# Designing a nanobody against tRNA uridine(34) hydroxylase

The target is a bacterial tRNA uridine(34) hydroxylase N-terminal domain-containing protein.

Target sequence: MEKQYRVLLYYQYVPIEDPETFTAEHLAFCKELGLLGRILVSAEGLNGTVSGTIEQTDKYMQALKEDPRFASMPIKIDEADGHAFKKCTSVIGMN

Starting nanobody, numbered sequentially along its chain: QVQLQESGGGSVQPGGSLTLSCAASGYTAIINYMGWFRQAPGKENEGVAAIQVHTGRTTYADSVKGRFTISRDNAKDTVYLRMNSLKPEDTAIYYCASTFGFYPDFSYFKYWGQGTQVTVSS

Folding the sequences together gives this model.
Amino acid sequence: MEKQYRVLLYYQYVPIEDPETFTAEHLAFCKELGLLGRILVSAEGLNGTVSGTIEQTDKYMQALKEDPRFASMPIKIDEADGHAFKKCTSVIGMN
Amino acid sequence: QVQLQESGGGSVQPGGSLTLSCAASGYTAIINYMGWFRQAPGKENEGVAAIQVHTGRTTYADSVKGRFTISRDNAKDTVYLRMNSLKPEDTAIYYCASTFGFYPDFSYFKYWGQGTQVTVSS
Repeated sequence: MEKQYRVLLYYQYVPIEDPETFTAEHLAFCKELGLLGRILVSAEGLNGTVSGTIEQTDKYMQALKEDPRFASMPIKIDEADGHAFKKCTSVIGMN
Repeated sequence: QVQLQESGGGSVQPGGSLTLSCAASGYTAIINYMGWFRQAPGKENEGVAAIQVHTGRTTYADSVKGRFTISRDNAKDTVYLRMNSLKPEDTAIYYCASTFGFYPDFSYFKYWGQGTQVTVSS
């Protein structure tokens, strides 16, 4: 297989009631999956760019689809030869 | 694609204790929350307790705080509900449920077990 990774780019304007808790739990989930990238979280929404294997990104997209806030969120998918990022971070956005 | 199997239900006198178990199987790698719900005769389904599988953060209904404890086995995919100081109003069918979503509200659990009966009576 020549390309075994994807880069996902997504954003959604949606209320996030407790963005600090969401950030901590979402980061733990992404690290458990093995995703790398940067995810910006605020009370007004989510904006992320992450990379992972086909399997890791399929799992991540399935989890997003099961959340009613993100179920309809468009996800841009690009293929890649490896990870585009060196670590996984999640950042609280300023409101 | 998640199967949930409850066990541990039964009959107990008021003030007694029971521990329910829920084993998850299938596509479990992306479960974010597992929890317990109950439906008493003639009442709507209510959330009882939930646990975030990655951080261990727990949430309880006010009616069970201090009496019930949700926990998760570190070997994973199994959660427990330890129910102490049981009252007749705790009588219900208890359901295990899970979600891949990241929202802690009981409203978003999509995968459900078949339920286990808990009866509290003299």

All structures and binding outcomes here are computed predictions about the interface, untested by experiment.

1. What happens with I to R at position 30, H to V at 54, Y to L at 108 and Y to K at 111? The mutant is predicted to bind more weakly, so the starting nanobody remains the best design so far. Neither can be placed reliably on the target, leaving no contacts to explain the difference.

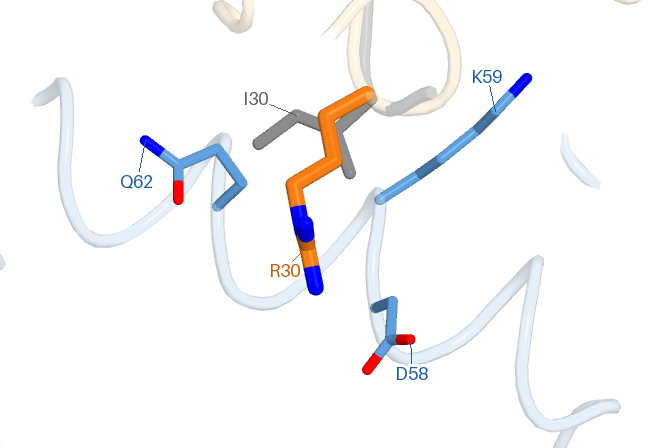
I to R at position 30 near target D58, K59 and Q62, with the old binder overlaid on the new pose, the old side chain gray, the new one orange and target residues blue. Throughout, dashed lines are the polar contacts of just the one model drawn; the discussion ignores those that don't recur across predictions.

2. Does Q to N at position 52 make a difference? Predicted binding becomes far tighter, and the substitution is kept. The nanobody now has a well-defined placement, with its N52 against target E25. Asparagine carries the same amide as glutamine on a shorter side chain, which may position it better here.

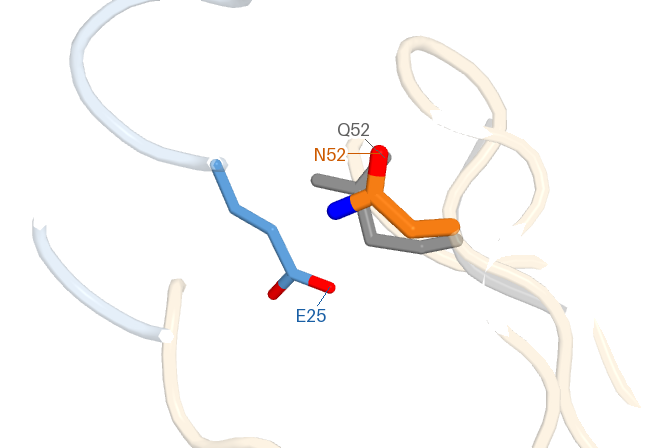
Q to N at position 52, beside target E25.

3. How does F to N at position 100 fare? It is expected to hurt and is set aside. Like F100, the binder's N100 lies against target A63 and E66, and it adds a hydrogen bond to E66. Elsewhere, binder H54 loses contact with target A28. The new bond may not repay that loss and the smaller nonpolar surface in this setting.

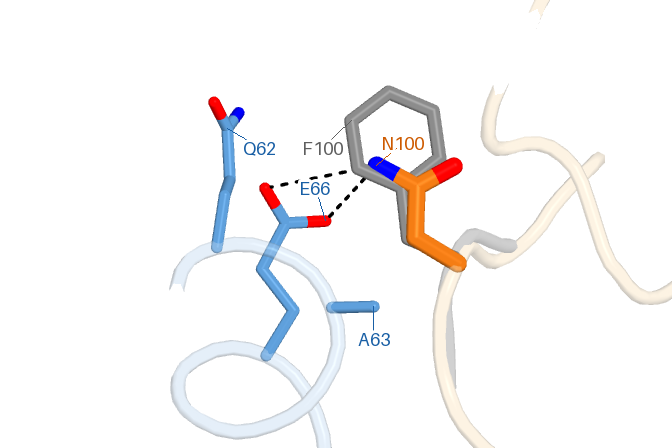
F to N at position 100, with target Q62, A63 and E66.

4. What about N to K at position 52? This mutant is predicted to bind far more weakly, so N52 stays. Lysine might seem a natural partner for the acidic target E25, which binder N52 touches, yet the nanobody no longer docks reliably. A nearby opposite charge is apparently not enough to make a side chain fit.

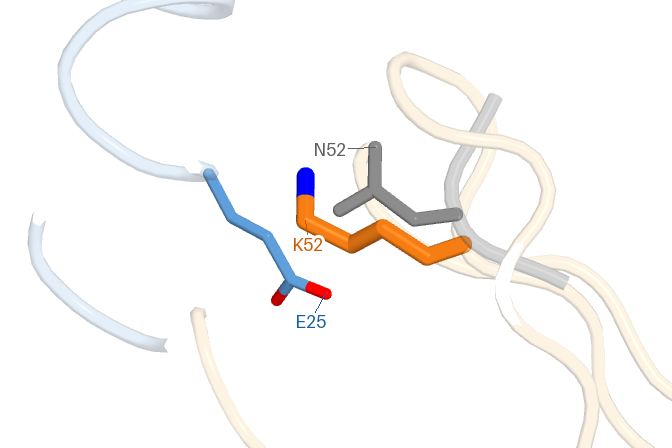
N to K at position 52, near target E25.

5. What follows from Y to N at position 27, Y to D at 33, T to G at 55 and Y to V at 103? The set is expected to hurt badly and is dropped. Beforehand, binder Y27 touches target K59 and Q62, binder Y33 and T55 engage target E25, and binder Y103 meets target R69. Afterward, no dependable placement remains. Replacing a hydrogen-bond partner of E25 with an acid could cause repulsion, though no substitution can be singled out.

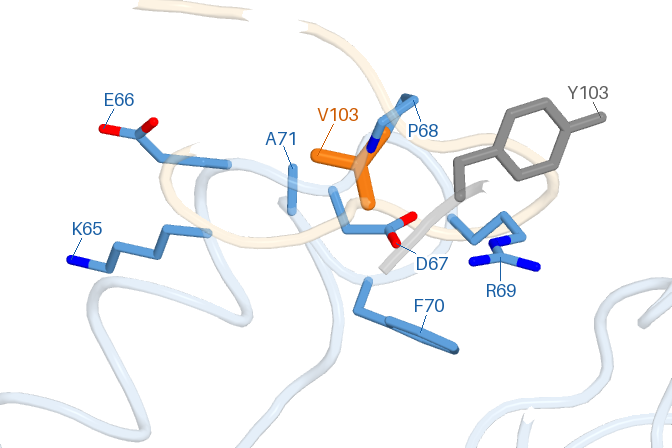
Y to V at position 103, overlaid on the earlier pose near target residues K65 through A71.

6. How do I to M at position 31 and H to R at 54 work together? Predicted binding weakens, and the pair is not adopted. Binder position 31 makes no lasting contact either way. Binder R54 keeps histidine's contacts with target A28, F29 and E32 and adds a salt bridge to E32. However, binder F102 loses its packing against target D67 and F70, which may outweigh the gain.

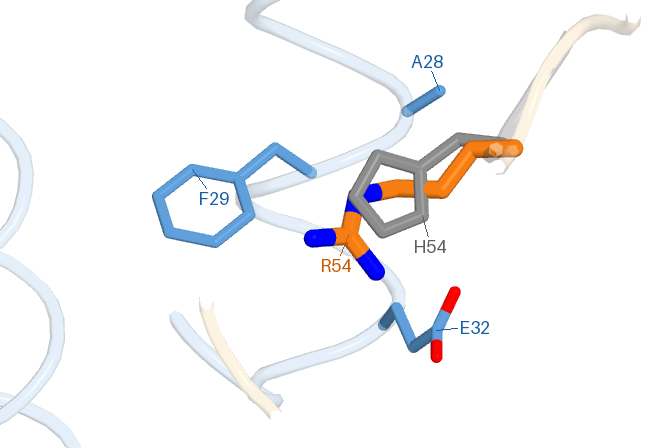
H to R at position 54, with target A28, F29 and E32.

7. What comes of R to L at position 57, F to L at 100, Y to F at 103 and Y to W at 108? The mutant is predicted to bind much more weakly and is discarded. Its placement becomes uncertain, whereas the original side chains touch target T21, A63, E66, P68 and R69. Leucine also cannot reproduce the salt bridge from binder R57 to target E25, one possible cause among several.

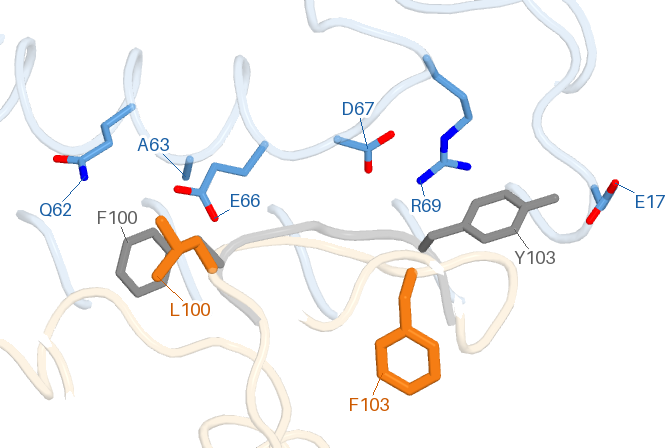
F to L at position 100 and Y to F at 103, overlaid on the earlier pose near target A63, E66 and R69.

8. What if the substitutions are N to L at position 32, Y to W at 33, F to K at 100 and Y to R at 103? They are expected to hurt greatly, and none is kept. Binder N32 had rested on target F29, and binder F100 on target A63 and E66, but the mutant finds no convincing placement. Removing the Y33 hydroxyl near target E25, or putting arginine beside target R69, could contribute.

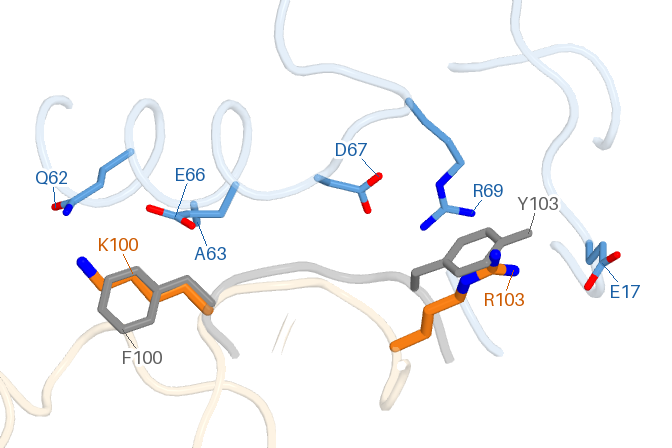
F to K at position 100 and Y to R at 103, with target A63, E66, D67 and R69.

9. What results from combining I to M at position 31, H to R at 54, F to N at 100 and S to E at 107? This mutant is predicted to bind more tightly and becomes the best design so far. Binder R54 adds a salt bridge to target E32, while binder N100 gives up target A63 and hydrogen-bonds to E66. Binder R57 gains packing on target E25, and binder K110 loses it on target E66. The first three substitutions were unfavorable in mutants 3 and 6, and neither M31 nor E107 steadily touches the target. The contacts do not explain the reversal, but it suggests that a substitution's value depends on its company.

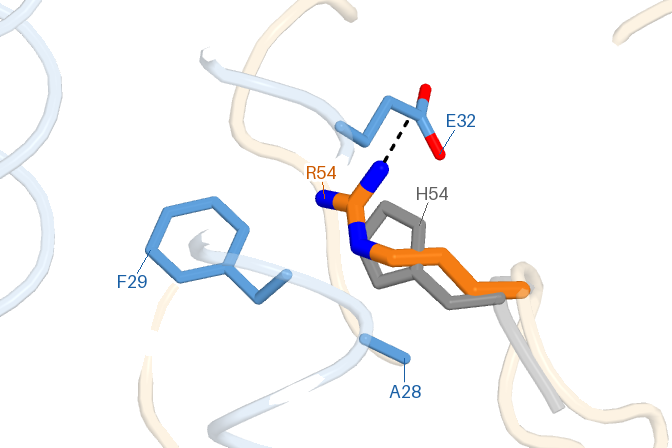
H to R at position 54 in the combined mutant, beside target A28, F29 and E32.

10. Does Y to F at position 103 matter on its own? Predicted binding is about the same, so Y103 stays. Without the hydroxyl, the ring keeps target D67 and R69 and exchanges P68 for F22 and F70. Binder D105 gains a salt bridge to target R69, while binder F102 loses a backbone hydrogen bond to it. These changes may roughly cancel.

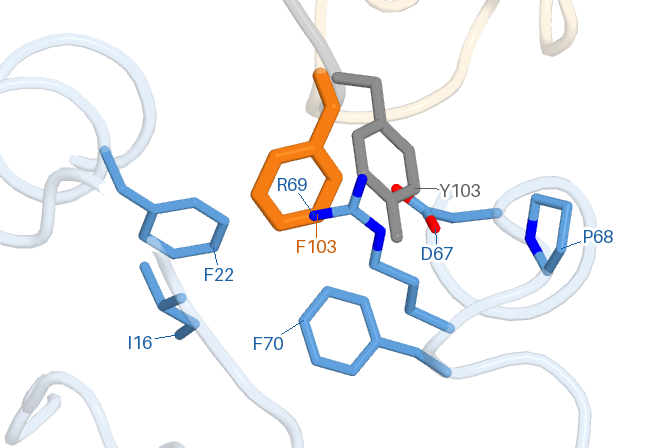
Y to F at position 103, among target F22, D67, P68, R69 and F70.

11. What does I to L at position 30 do? It is expected to hurt severely, and I30 is retained. Both side chains touch target F29, K59 and Q62, but only isoleucine reaches A63. The two are equal in size and similarly hydrophobic, so the point at which the side chain branches probably governs the fit.

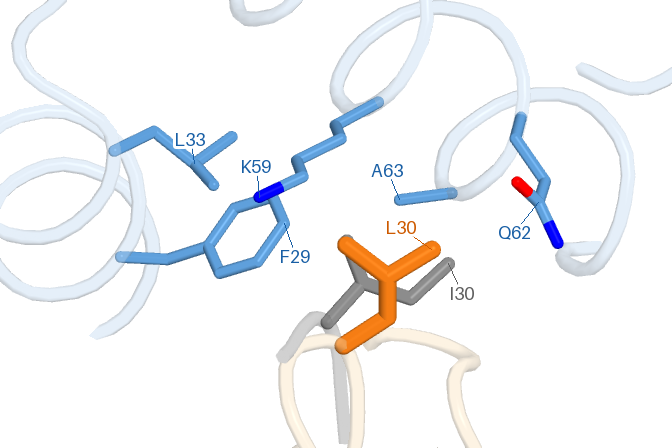
I to L at position 30, with target F29, L33, K59, Q62 and A63.

12. How about Y to L at position 27 with Y to K at 33? Much weaker binding is predicted, and the pair is rejected. Binder position 27 only grazes the target before and after. Binder Y33 hydrogen-bonds to target E25, whereas K33 finds no stable partner despite its positive charge. Binder N32 and F102 also lose target F29 and A63, respectively, and binder E107 approaches the like-charged target E17. Losing Y33 seems the likelier cause, though it is not tested alone.

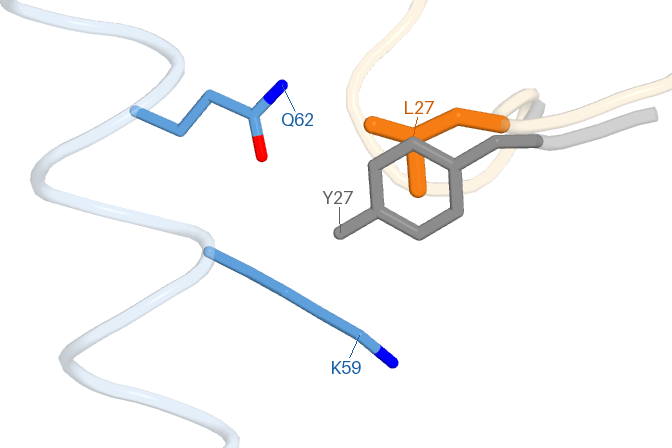
Y to L at position 27, near target K59 and Q62.

13. Where do N to Y at position 52 and Y to S at 103 lead? Together they are expected to help, and both join the best design so far. Binder Y52 still lies against target E25, with its hydrogen bond now going to that residue's backbone. Binder S103 only brushes target R69, giving up tyrosine's packing on D67 and P68. Meanwhile, binder Y108 gains contacts with target D67 and R69, including a hydrogen bond to R69, perhaps using the space that serine leaves. Either substitution, or both, could account for the gain.

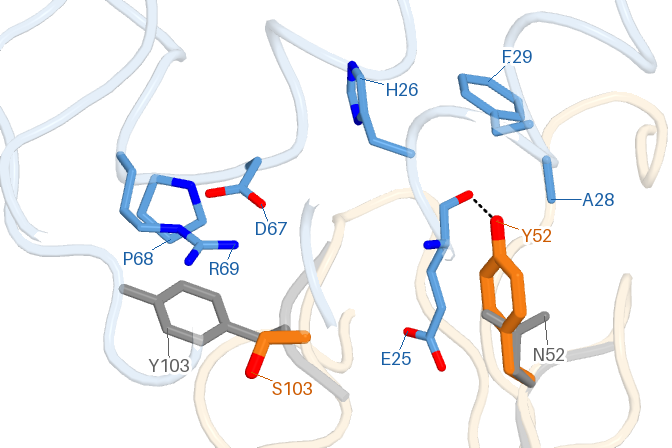
N to Y at position 52 and Y to S at 103, with target E25, D67, P68 and R69.

14. What is the effect of Y to T at position 108? Modelled binding is essentially unchanged, and Y108 is kept. Threonine still touches target D67 and P68 but loses the packing and hydrogen bond with R69. Those R69 contacts therefore appear dispensable here.

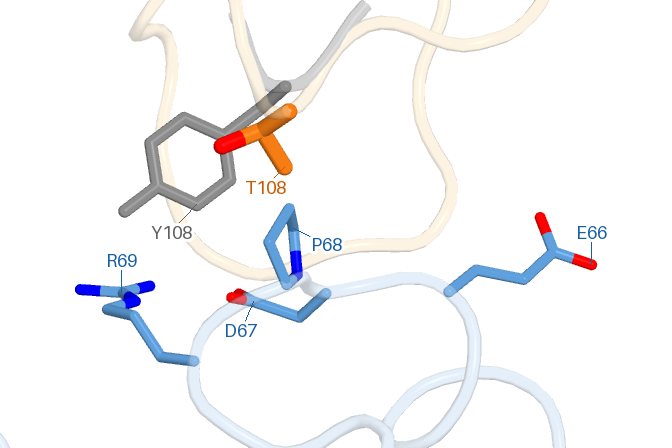
Y to T at position 108, beside target E66, D67, P68 and R69.

15. How does the design respond to Y to F at position 27, Y to G at 33, F to W at 102 and S to T at 103? It is predicted to bind far more weakly, so none is carried forward. Binder positions 27 and 103 stay marginal. Binder G33 cannot supply tyrosine's hydrogen bond to target E25, and binder Y52 loses its own, although binder T55 gains one. The bulkier binder W102 reaches target E25 but loses its packing and backbone hydrogen bond with D67. Disruption at either 33 or 102 could be responsible.

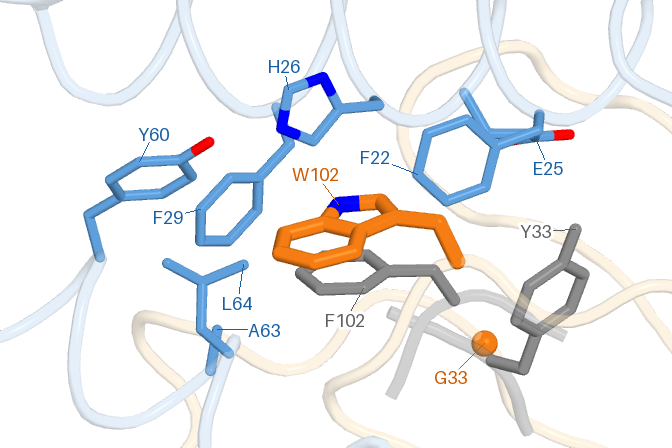
F to W at position 102 and Y to G at 33, with target F22, E25, H26, F29, A63 and L64.

16. What do I to Y at position 30 and N to R at 100 bring? The pair is expected to hurt considerably and is not kept. Binder Y30 gains target L33 and a hydrogen bond to K59 but loses Q62 and A63. Binder R100 touches target A63 and forms a salt bridge with E66, while binder F102 loses target L64 and F70. The new polar contacts may be too little to offset the disturbed packing.

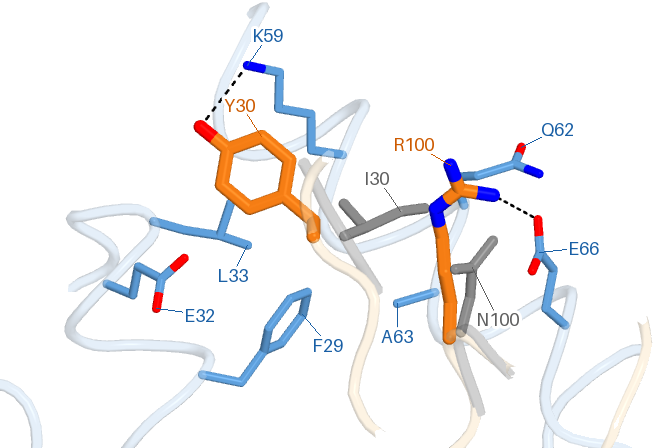
I to Y at position 30 and N to R at 100, with target F29, L33, K59, Q62, A63 and E66.

The best design overall is mutant 13, which is predicted to bind far more tightly than the start and has a confidently modelled interface. It differs from the start in carrying M31, Y52, R54, N100, S103 and E107.

Final sequence: QVQLQESGGGSVQPGGSLTLSCAASGYTAIMNYMGWFRQAPGKENEGVAAIYVRTGRTTYADSVKGRFTISRDNAKDTVYLRMNSLKPEDTAIYYCASTNGFSPDFEYFKYWGQGTQVTVSS

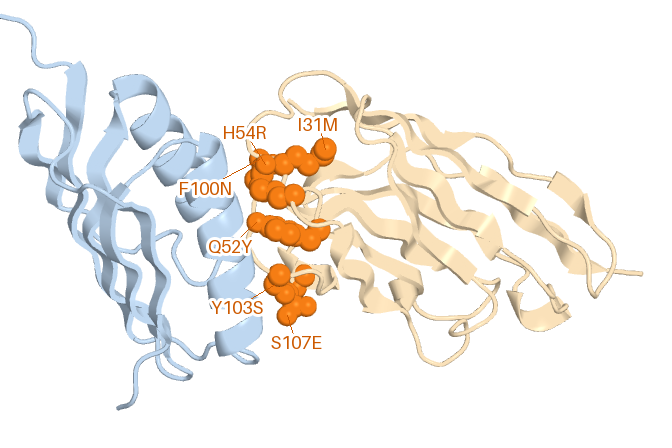
The whole final complex, with the target pale blue, the binder pale orange and side chains that differ from the start as orange spheres.

Against this target, the predictions favor closely fitted hydrophobic side chains surrounded by partners for its glutamates. Binder F102 sits among target F22, H26, F29, A63, L64 and F70, with backbone hydrogen bonds to D67 and R69. Binder I30 spans target F29, K59, Q62 and A63, where even leucine is a poor substitute, and binder N32 also covers F29.

Target E25 takes hydrogen bonds from binder Y33 and Y52 and a salt bridge from binder R57. Asparagine also serves at binder position 52, while glutamine and lysine fare poorly. In the favored combination, target E32 pairs with binder R54, and target E66 takes hydrogen bonds from binder N100, K110 and Y111. Binder positions 103 and 108, facing the target loop from D67 to R69, are more tolerant.

The predictions argue against reshaping binder I30 or loosening the packing of F102. They also discourage replacing binder Y33 or R57, though that evidence comes only from combined substitutions. An added salt bridge or hydrogen bond is best judged together with what the rest of the interface gives up.